# Fitting a nanobody to a DUF4160 protein

How does a binder cover oily side chains when charges and exposed backbone lie right beside them? That is the problem at this site on a DUF4160 domain-containing protein from Bacteroidota. A loop offers proline and isoleucines next to a glutamate, while a neighbouring helical stretch mixes alanine and valine with lysines and other polar residues.

Target sequence: MPTILIINGYRFYFYSADKNEPAHVHVEKGNGDAKIWLEPIIKPKYFNNYKAKEKKEIVEIVSKNYQLLIDKWYEFFRK

Starting nanobody: QVQLQESGGGLVQPGGSLRLSCAASGDISNVINMGWYRQAPGHQRELVAVKQGDSSAYYTESVKGRFTISRDNARKMVYLQMNSLKPEDTAVYYCNARQWILEGDTFDFYDYWGQGTQVTVSS

Structure prediction before any mutation:
């Protein structure tokens, strides 16, 4: 499970079993986790154990680092 | 609040080109993406192109290689250059801005839409 980013304690990573899914990123920090779709638009699939402020932080990080995340997705899954 | 105003639609022959413009006003600081959708009679509104930040754009398959989305952040403008137009591209084109909303303990998304501009591709 390659880690792509660590920002503000949030770890952004890909799960290797997800090769057949649309582009997305997994997030973890503490006991919280999330799955965020990257294409066609940034869209949270779920948040677990995050407050609204943390959800905002995660979405802002994904938005600001979108190009890196999407490039790494296609590099990792050879798509 | 965000307000969006489209322009540039019209009638064009197959193979022709049009450039759509979208002027944004208001507070766009929490907008996460801007894009273009279209709706033909009898069809649901569909995504055409979206730009997330200053990065690469996403395009629906049917317009790849023909349409280009771009932004001018200084002027708060978003453009859609449409080349090699086909009758299937006939639709009302809507500019979209999507922002996050944080109110109390609720985080969600809100979409703003322009009023639309008609594009008609007819021989």
């Amino acid at each position: 499970m390659p880690t792509i980013l660590i920002i503000n304690g949030y770890r952004f990573y890909f799960y290797s079993a997800d090769k057949n899914e649309p582009a997305h990123v997994h997030v973890e920090k503490g006991n919280g986790d999330a799955k965020i779709w990257l294409e066609p638009i940034i869209k949270p699939k779920y948040f677990n154990n995050y407050k609204a402020k943390e959800k905002k932080e995660i979405v802002e990080i994904v938005s600001k680092n979108y190009q890196l995340l999407i490039d790494k997705w296609y590099e990792f899954f050879r798509k | 609040q965000v307000q969006l105003q489209e322009s540039g639609g019209g009638l064009v022959q197959p193979g022709g080109s049009l450039r759509l413009s979208c002027a944004a006003s208001g507070d766009i600081s929490n907008v996460i993406n801007m894009g273009w959708y279209r709706q033909a009679p009898g069809h649901q509104r569909e995504l055409v192109a979206v730009k997330q930040g200053d990065s690469s754009a996403y395009y629906t398959e049917s317009v790849k290689g023909r349409f280009t989305i771009s932004r001018d952040n200084a002027r708060k403008m978003v453009y859609l250059q449409m080349n090699s137009l086909k009758p299937e591209d006939t639709a009302v084109y809507y500019c979209n801005a999507r922002q996050w909303i944080l109110e109390g303990d609720t985080f969600d998304f809100y979409d703003y839409w322009g009023q639309g501009t008609q594009v008609t591709v007819s021989s």

Numbering runs sequentially along each chain and follows no antibody scheme. All structures and effects come from a model's prediction of the interface, with nothing measured in a lab. Each candidate is made from, and compared with, the best design so far, called the reference.

## CDR2 and its neighbours along the target loop

What happens when the binder takes Q52R and R98N together? The predicted effect is neutral. Binder Gln52 hydrogen-bonds to the backbone of target Leu38, Pro40 and Ile42, and to Tyr66. Arginine keeps the Pro40 and Tyr66 bonds and adds a salt bridge to target Glu39. The shorter binder Asn98 loses Arg98's bond to the target Ile42 backbone, but binder Asn33 picks one up. Gains and losses appear to cancel, and the starting design remains the reference.

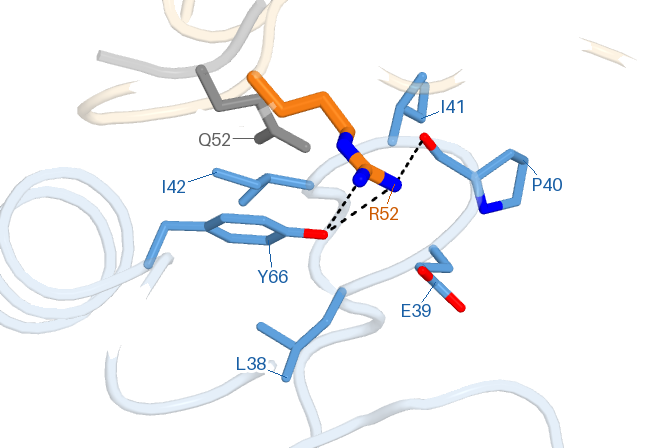
Q52R beside target Leu38 to Ile42 and Tyr66, with the old side chain gray, the new one orange and target residues blue. Each close-up shows one of several predicted models, with close polar atoms joined by dashes; some don't hold up in repeat predictions, and the text doesn't count them.

How does V50I fare alongside Y58S? The predicted effect is strongly negative. In the reference, binder Val50 rests against target Ile41, and binder Tyr58 covers target Glu39 and Pro40. The candidate cannot be placed reliably, so its contacts are unknown. Crowding by isoleucine or loss of the ring over proline could each be responsible.

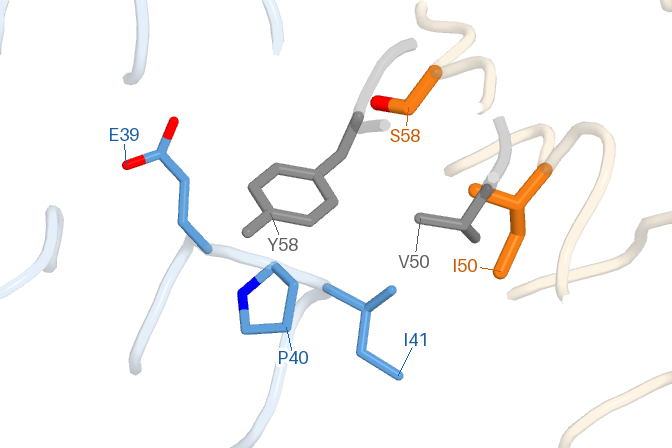
V50I and Y58S with target Glu39, Pro40 and Ile41.

What if V50I comes with I32V in CDR1? Again the prediction is strongly negative, with no dependable placement. Binder Ile32 only grazes target Ile42, Val59 and Ser63. Suspicion falls on the shared V50I, although neither candidate isolates it.

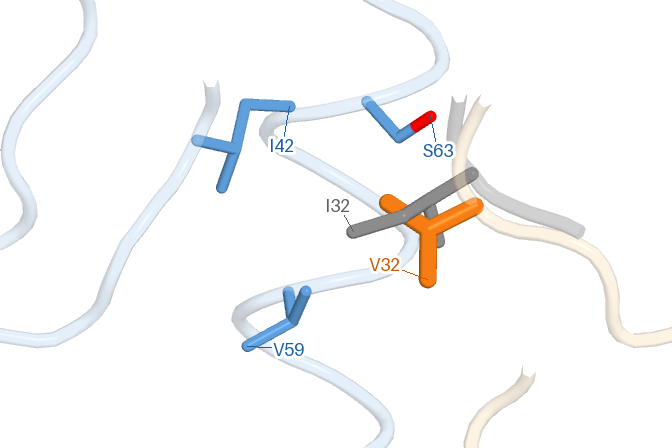
I32V with target Ile42, Val59 and Ser63.

What do Q52N and W100Y do as a pair? They leave the prediction about level, and neither is kept. Binder Asn52 retains the amide chemistry and most contacts of glutamine, losing the bond to target Leu38. Binder Tyr100 lies against target Lys56 and Glu60, as tryptophan does, and adds a hydrogen bond to Glu60.

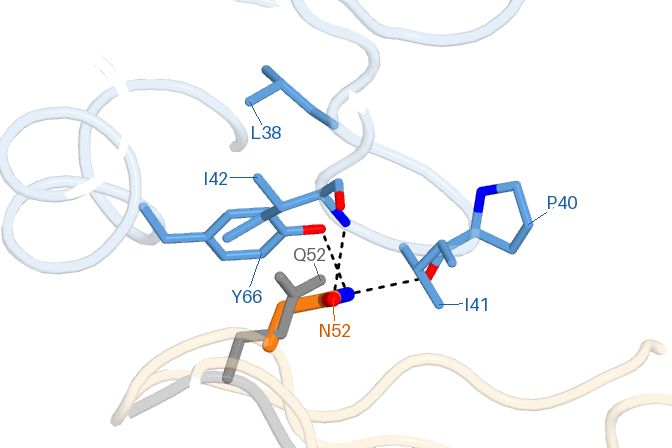
Q52N with target Leu38, Pro40, Ile41, Ile42 and Tyr66.

And Q52I combined with F107W? This has a large negative predicted effect, and no trustworthy complex emerges. An isoleucine side chain cannot make the hydrogen bonds of binder Gln52. Tryptophan may also fit poorly where binder Phe107 meets target Ala52, Lys55, Lys56 and Val59. Either mutation could account for the result.

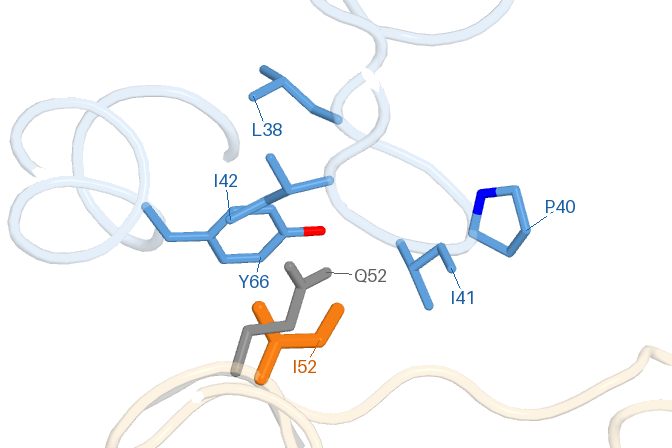
Q52I with target Leu38, Pro40, Ile41, Ile42 and Tyr66.

What comes of lengthening two CDR2 serines through S55Q and S56R? The prediction hardly moves, so the serines stay. Binder Ser55 touches target Gln67, whereas glutamine bonds to the backbone of target Ser63, Tyr66 and Gln67. Binder Arg56 gives up serine's side-chain bond to Gln67, reaches target Ile70 and Tyr74, and forms a salt bridge with Asp71. The cost of ordering and desolvating long polar side chains may offset these contacts.

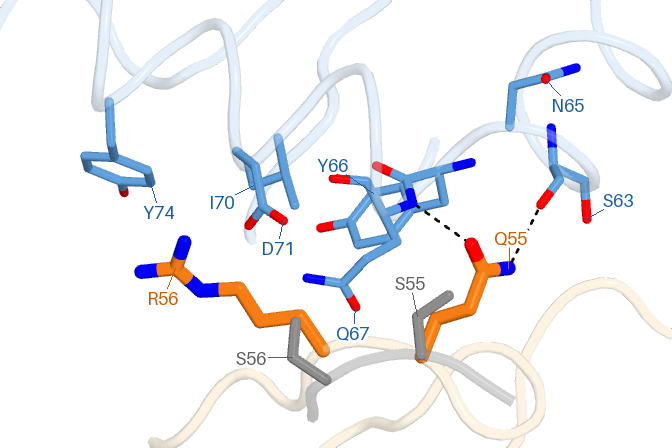
S55Q and S56R with target Ser63, Tyr66, Gln67, Ile70, Asp71 and Tyr74.

## CDR3 across the strand and helix

How does the interface respond to R98Y alone? The predicted effect is positive, and this candidate becomes the reference. Binder Arg98 touches target Ile41 and bonds to the Ile42 backbone, while tyrosine lies against target Lys43. Binder Asn33 takes over the backbone bond, and binder Ile32 settles against target Val59. A neutral ring plausibly suits the lysine's hydrocarbon stem better than another positive charge does. Removing the charge may not be enough, since the earlier pair containing R98N is neutral.

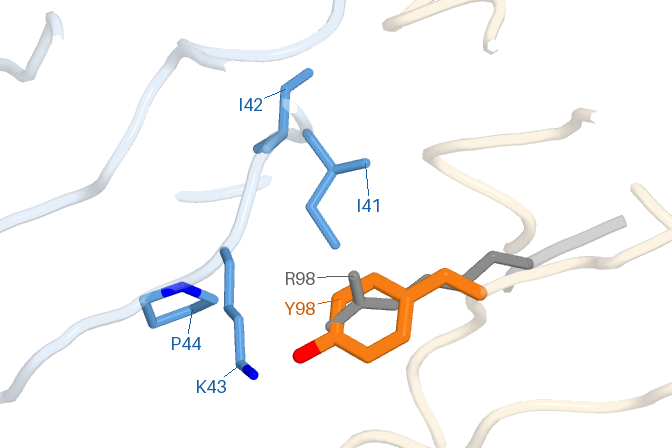
R98Y with target Ile41, Ile42, Lys43 and Pro44.

With that tyrosine in place, what do L102Y and F109L bring? Their joint predicted effect is positive, and both are carried forward. Binder Leu102 reaches only target Ala52, but tyrosine also spreads over Lys53 and Lys56, again setting a ring against lysines. Binder Leu109 keeps phenylalanine's contact with target Pro44 and lets go of Val59. The broader coverage by Tyr102 is a tempting explanation, but the two mutations are not separated here.

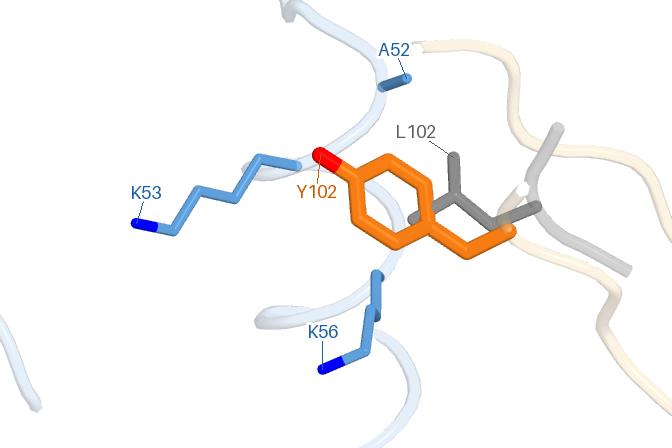
L102Y with target Ala52, Lys53 and Lys56.

## The backbone of the target loop

What does Q52N do on its own in this reference? Here the predicted effect is negative, and glutamine stays. Binder Asn52 keeps the bonds to target Pro40 and Tyr66, and even adds one to the Ile42 backbone and a contact with Ile41. Meanwhile binder Ile32 loses contact with target Ser63, and binder Asn33 no longer presses against target Ile42. These mixed changes do not clearly explain the decline.

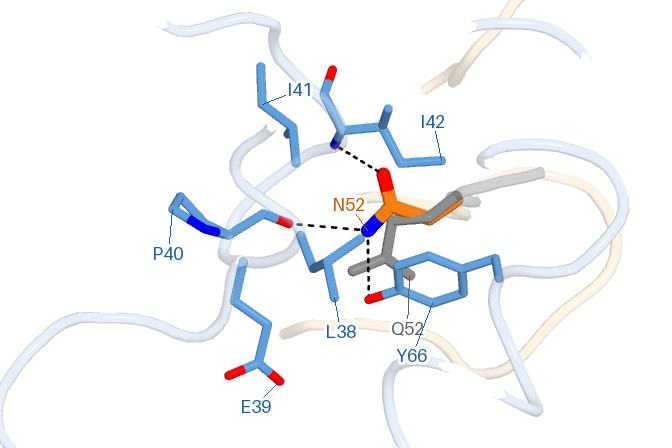
Q52N with target Leu38 to Ile42 and Tyr66.

## The helix face around target Val59

How much does one hydroxyl matter in F107Y? Its predicted effect is strongly negative. Binder Phe107 sits among target Ala52, Lys55, Lys56 and Val59, and the tyrosine candidate finds no reliable position on the target. The likely reading is a snug, nonpolar recess, walled partly by lysine stems, with no room or partner for a hydroxyl.

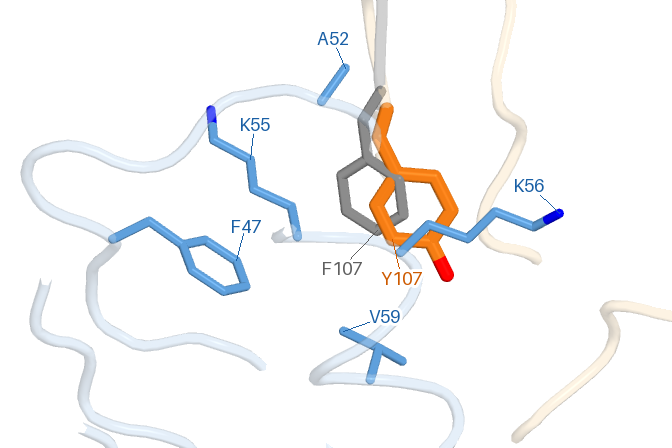
F107Y with target Phe47, Ala52, Lys55, Lys56 and Val59.

What about W100K together with F107W? The outcome is sharply negative in prediction, and the new contacts are too uncertain to read. Lysine removes the broad ring that binder Trp100 lays on target Lys56 and Glu60. Tryptophan at binder position 107 may overfill the recess, though it is never tried alone.

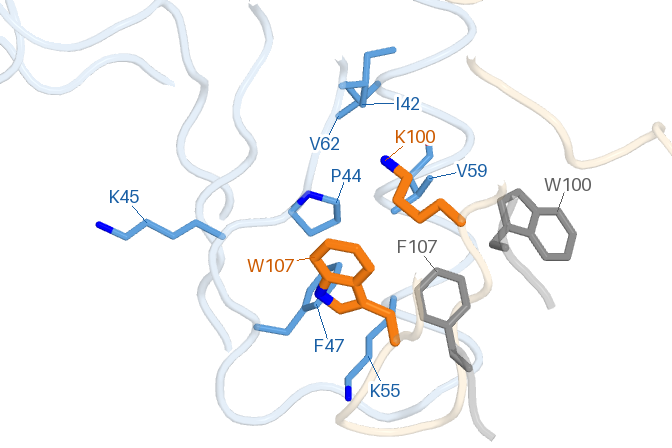
The W100K and F107W candidate laid onto the earlier design's pose, with target Ile42, Pro44, Phe47, Lys55 and Val59 among the residues drawn.

Where do Y58N and F107N lead? They too give a large negative predicted effect, without a credible bound arrangement. Small amides replace the binder rings that cover target Glu39 and Pro40 on the loop and target Val59 on the helix. Lost nonpolar contact at either place could be the cause.

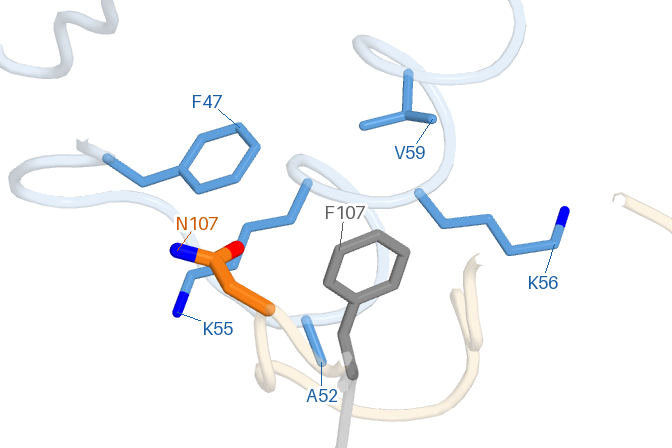
F107N laid onto the earlier design's pose, with target Phe47, Ala52, Lys55, Lys56 and Val59.

## Around target Ile41 and Ile42

What follows from V50D alone? The predicted effect is strongly negative. Binder Asp50 still meets target Ile41, as valine does, but binder Gln52 loses its bond to target Tyr66. Holding a carboxylate against isoleucine probably strips away water without offering a polar partner. Together with the V50I candidates, this suggests a position sensitive to both polarity and size.

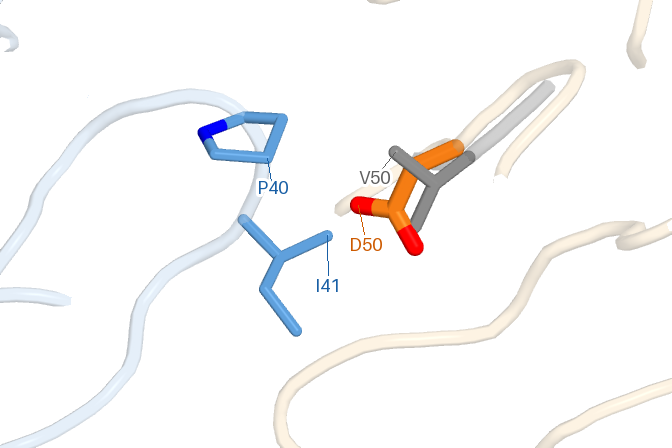
V50D with target Pro40 and Ile41.

How do I32L and T106S compare with the reference? The prediction shifts in a positive direction, and both mutations join the reference. Binder Leu32 keeps isoleucine's contacts with target Ile42 and Val59 but leaves Ser63. Binder residue 106 only brushes target Ala52, whether threonine or serine. Nearby, binder Gln52 gains contact with target Ile41, and the backbone of binder Ser56 bonds to target Gln67. A subtle reseating of CDR2 may help, but neither mutation can be credited alone.

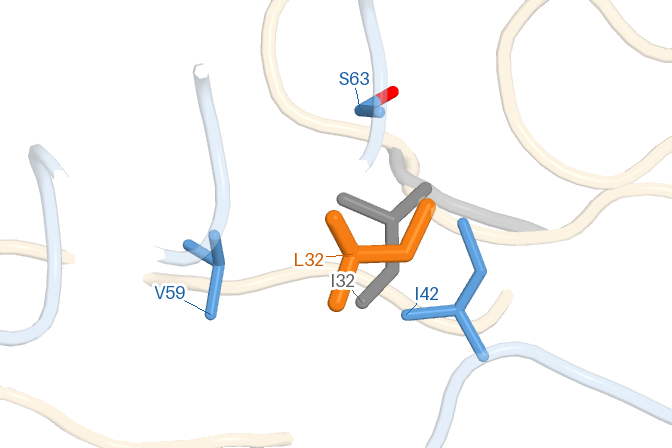
I32L with target Ile42, Val59 and Ser63.

## CDR2 and CDR3 together

What happens when Q52N is paired with Q99K? The predicted effect is negative, and the pair is dropped. Binder Asn52 keeps glutamine's contacts and adds a bond to the target Ile42 backbone, while binder residue 99 has no lasting target contact in either form. The contacts do not explain the result, though it agrees with Q52N alone.

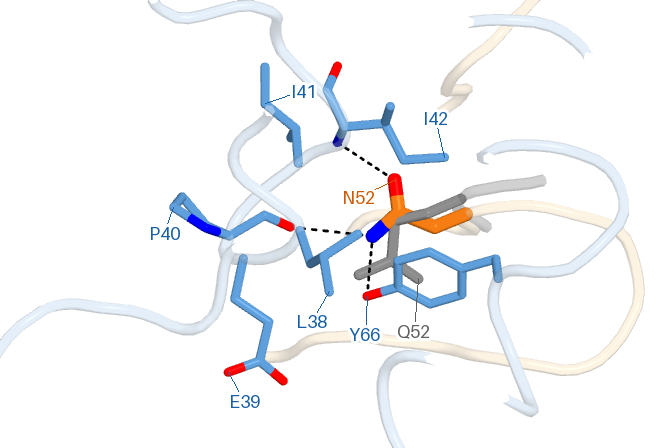
Q52N with target Leu38 to Ile42 and Tyr66.

What is the effect of S55G with Y102L? It is predicted to be negative, so the reference stands. Glycine loses binder Ser55's contact with target Tyr66, and binder Leu102 withdraws from target Lys53 and Lys56, keeping only Ala52. Binder Asn33 also loses its bond to target Ile42, although new bonds to target Ser63 appear elsewhere. This fits a useful role for binder Tyr102, but the more flexible glycine may contribute.

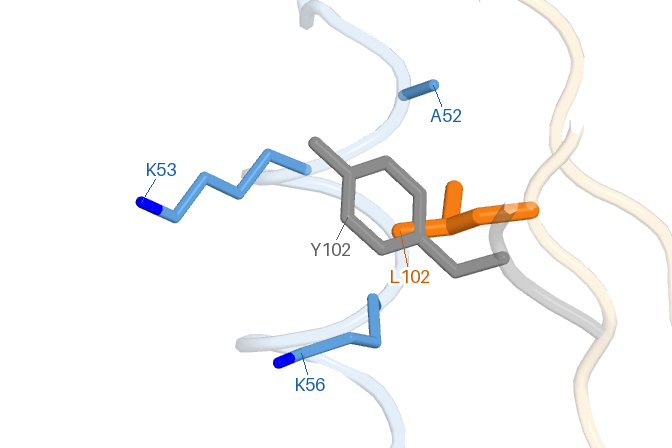
Y102L with target Ala52, Lys53 and Lys56.

## The whole interface

The best design carries I32L, R98Y, L102Y, T106S and F109L. Their combined predicted effect relative to the start is strongly positive, and the interface is modelled with confidence.

Final nanobody: QVQLQESGGGLVQPGGSLRLSCAASGDISNVLNMGWYRQAPGHQRELVAVKQGDSSAYYTESVKGRFTISRDNARKMVYLQMNSLKPEDTAVYYCNAYQWIYEGDSFDLYDYWGQGTQVTVSS

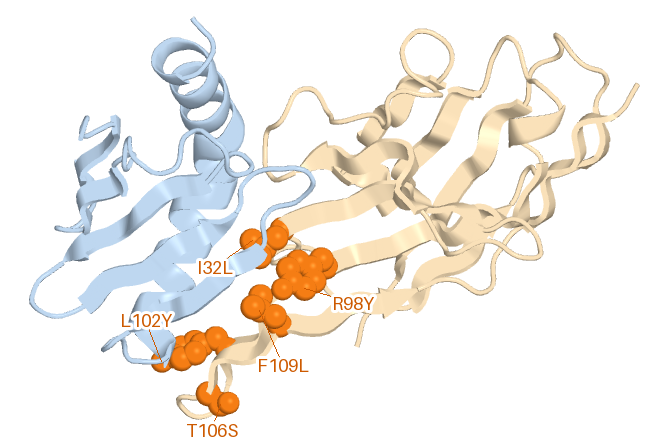
The final complex, with the target pale blue, the binder pale orange and side chains that differ from the start as orange spheres.

On the target loop, the predictions favor a small nonpolar binder Val50 against Ile41, and the amide of binder Gln52 bonding to the target's Pro40 backbone and Tyr66. Binder Asn33 bonds to the target Ile42 backbone, while binder Leu47 and Tyr58 cover target Pro40. At binder position 98, tyrosine is preferred to arginine.

On the helix, they favor binder Phe107 in the recess by target Phe47 and Val59, flanked by the rings of binder Trp100 and Tyr102 along the target's lysines. Leucines at binder positions 32 and 109 complete the nonpolar surface. Support for these flanking rings and leucines, as for Tyr58, comes only from paired mutations.

The clearest things to avoid in the binder are aspartate at 50 and tyrosine at 107, followed by asparagine at 52 in the later references. Paired mutations also warn against isoleucine at 50 or 52, tryptophan or asparagine at 107, and removing the rings at 58, 100 or 102. Extra hydrogen bonds and salt bridges do not reliably improve predicted binding here, where close nonpolar fit appears to matter more.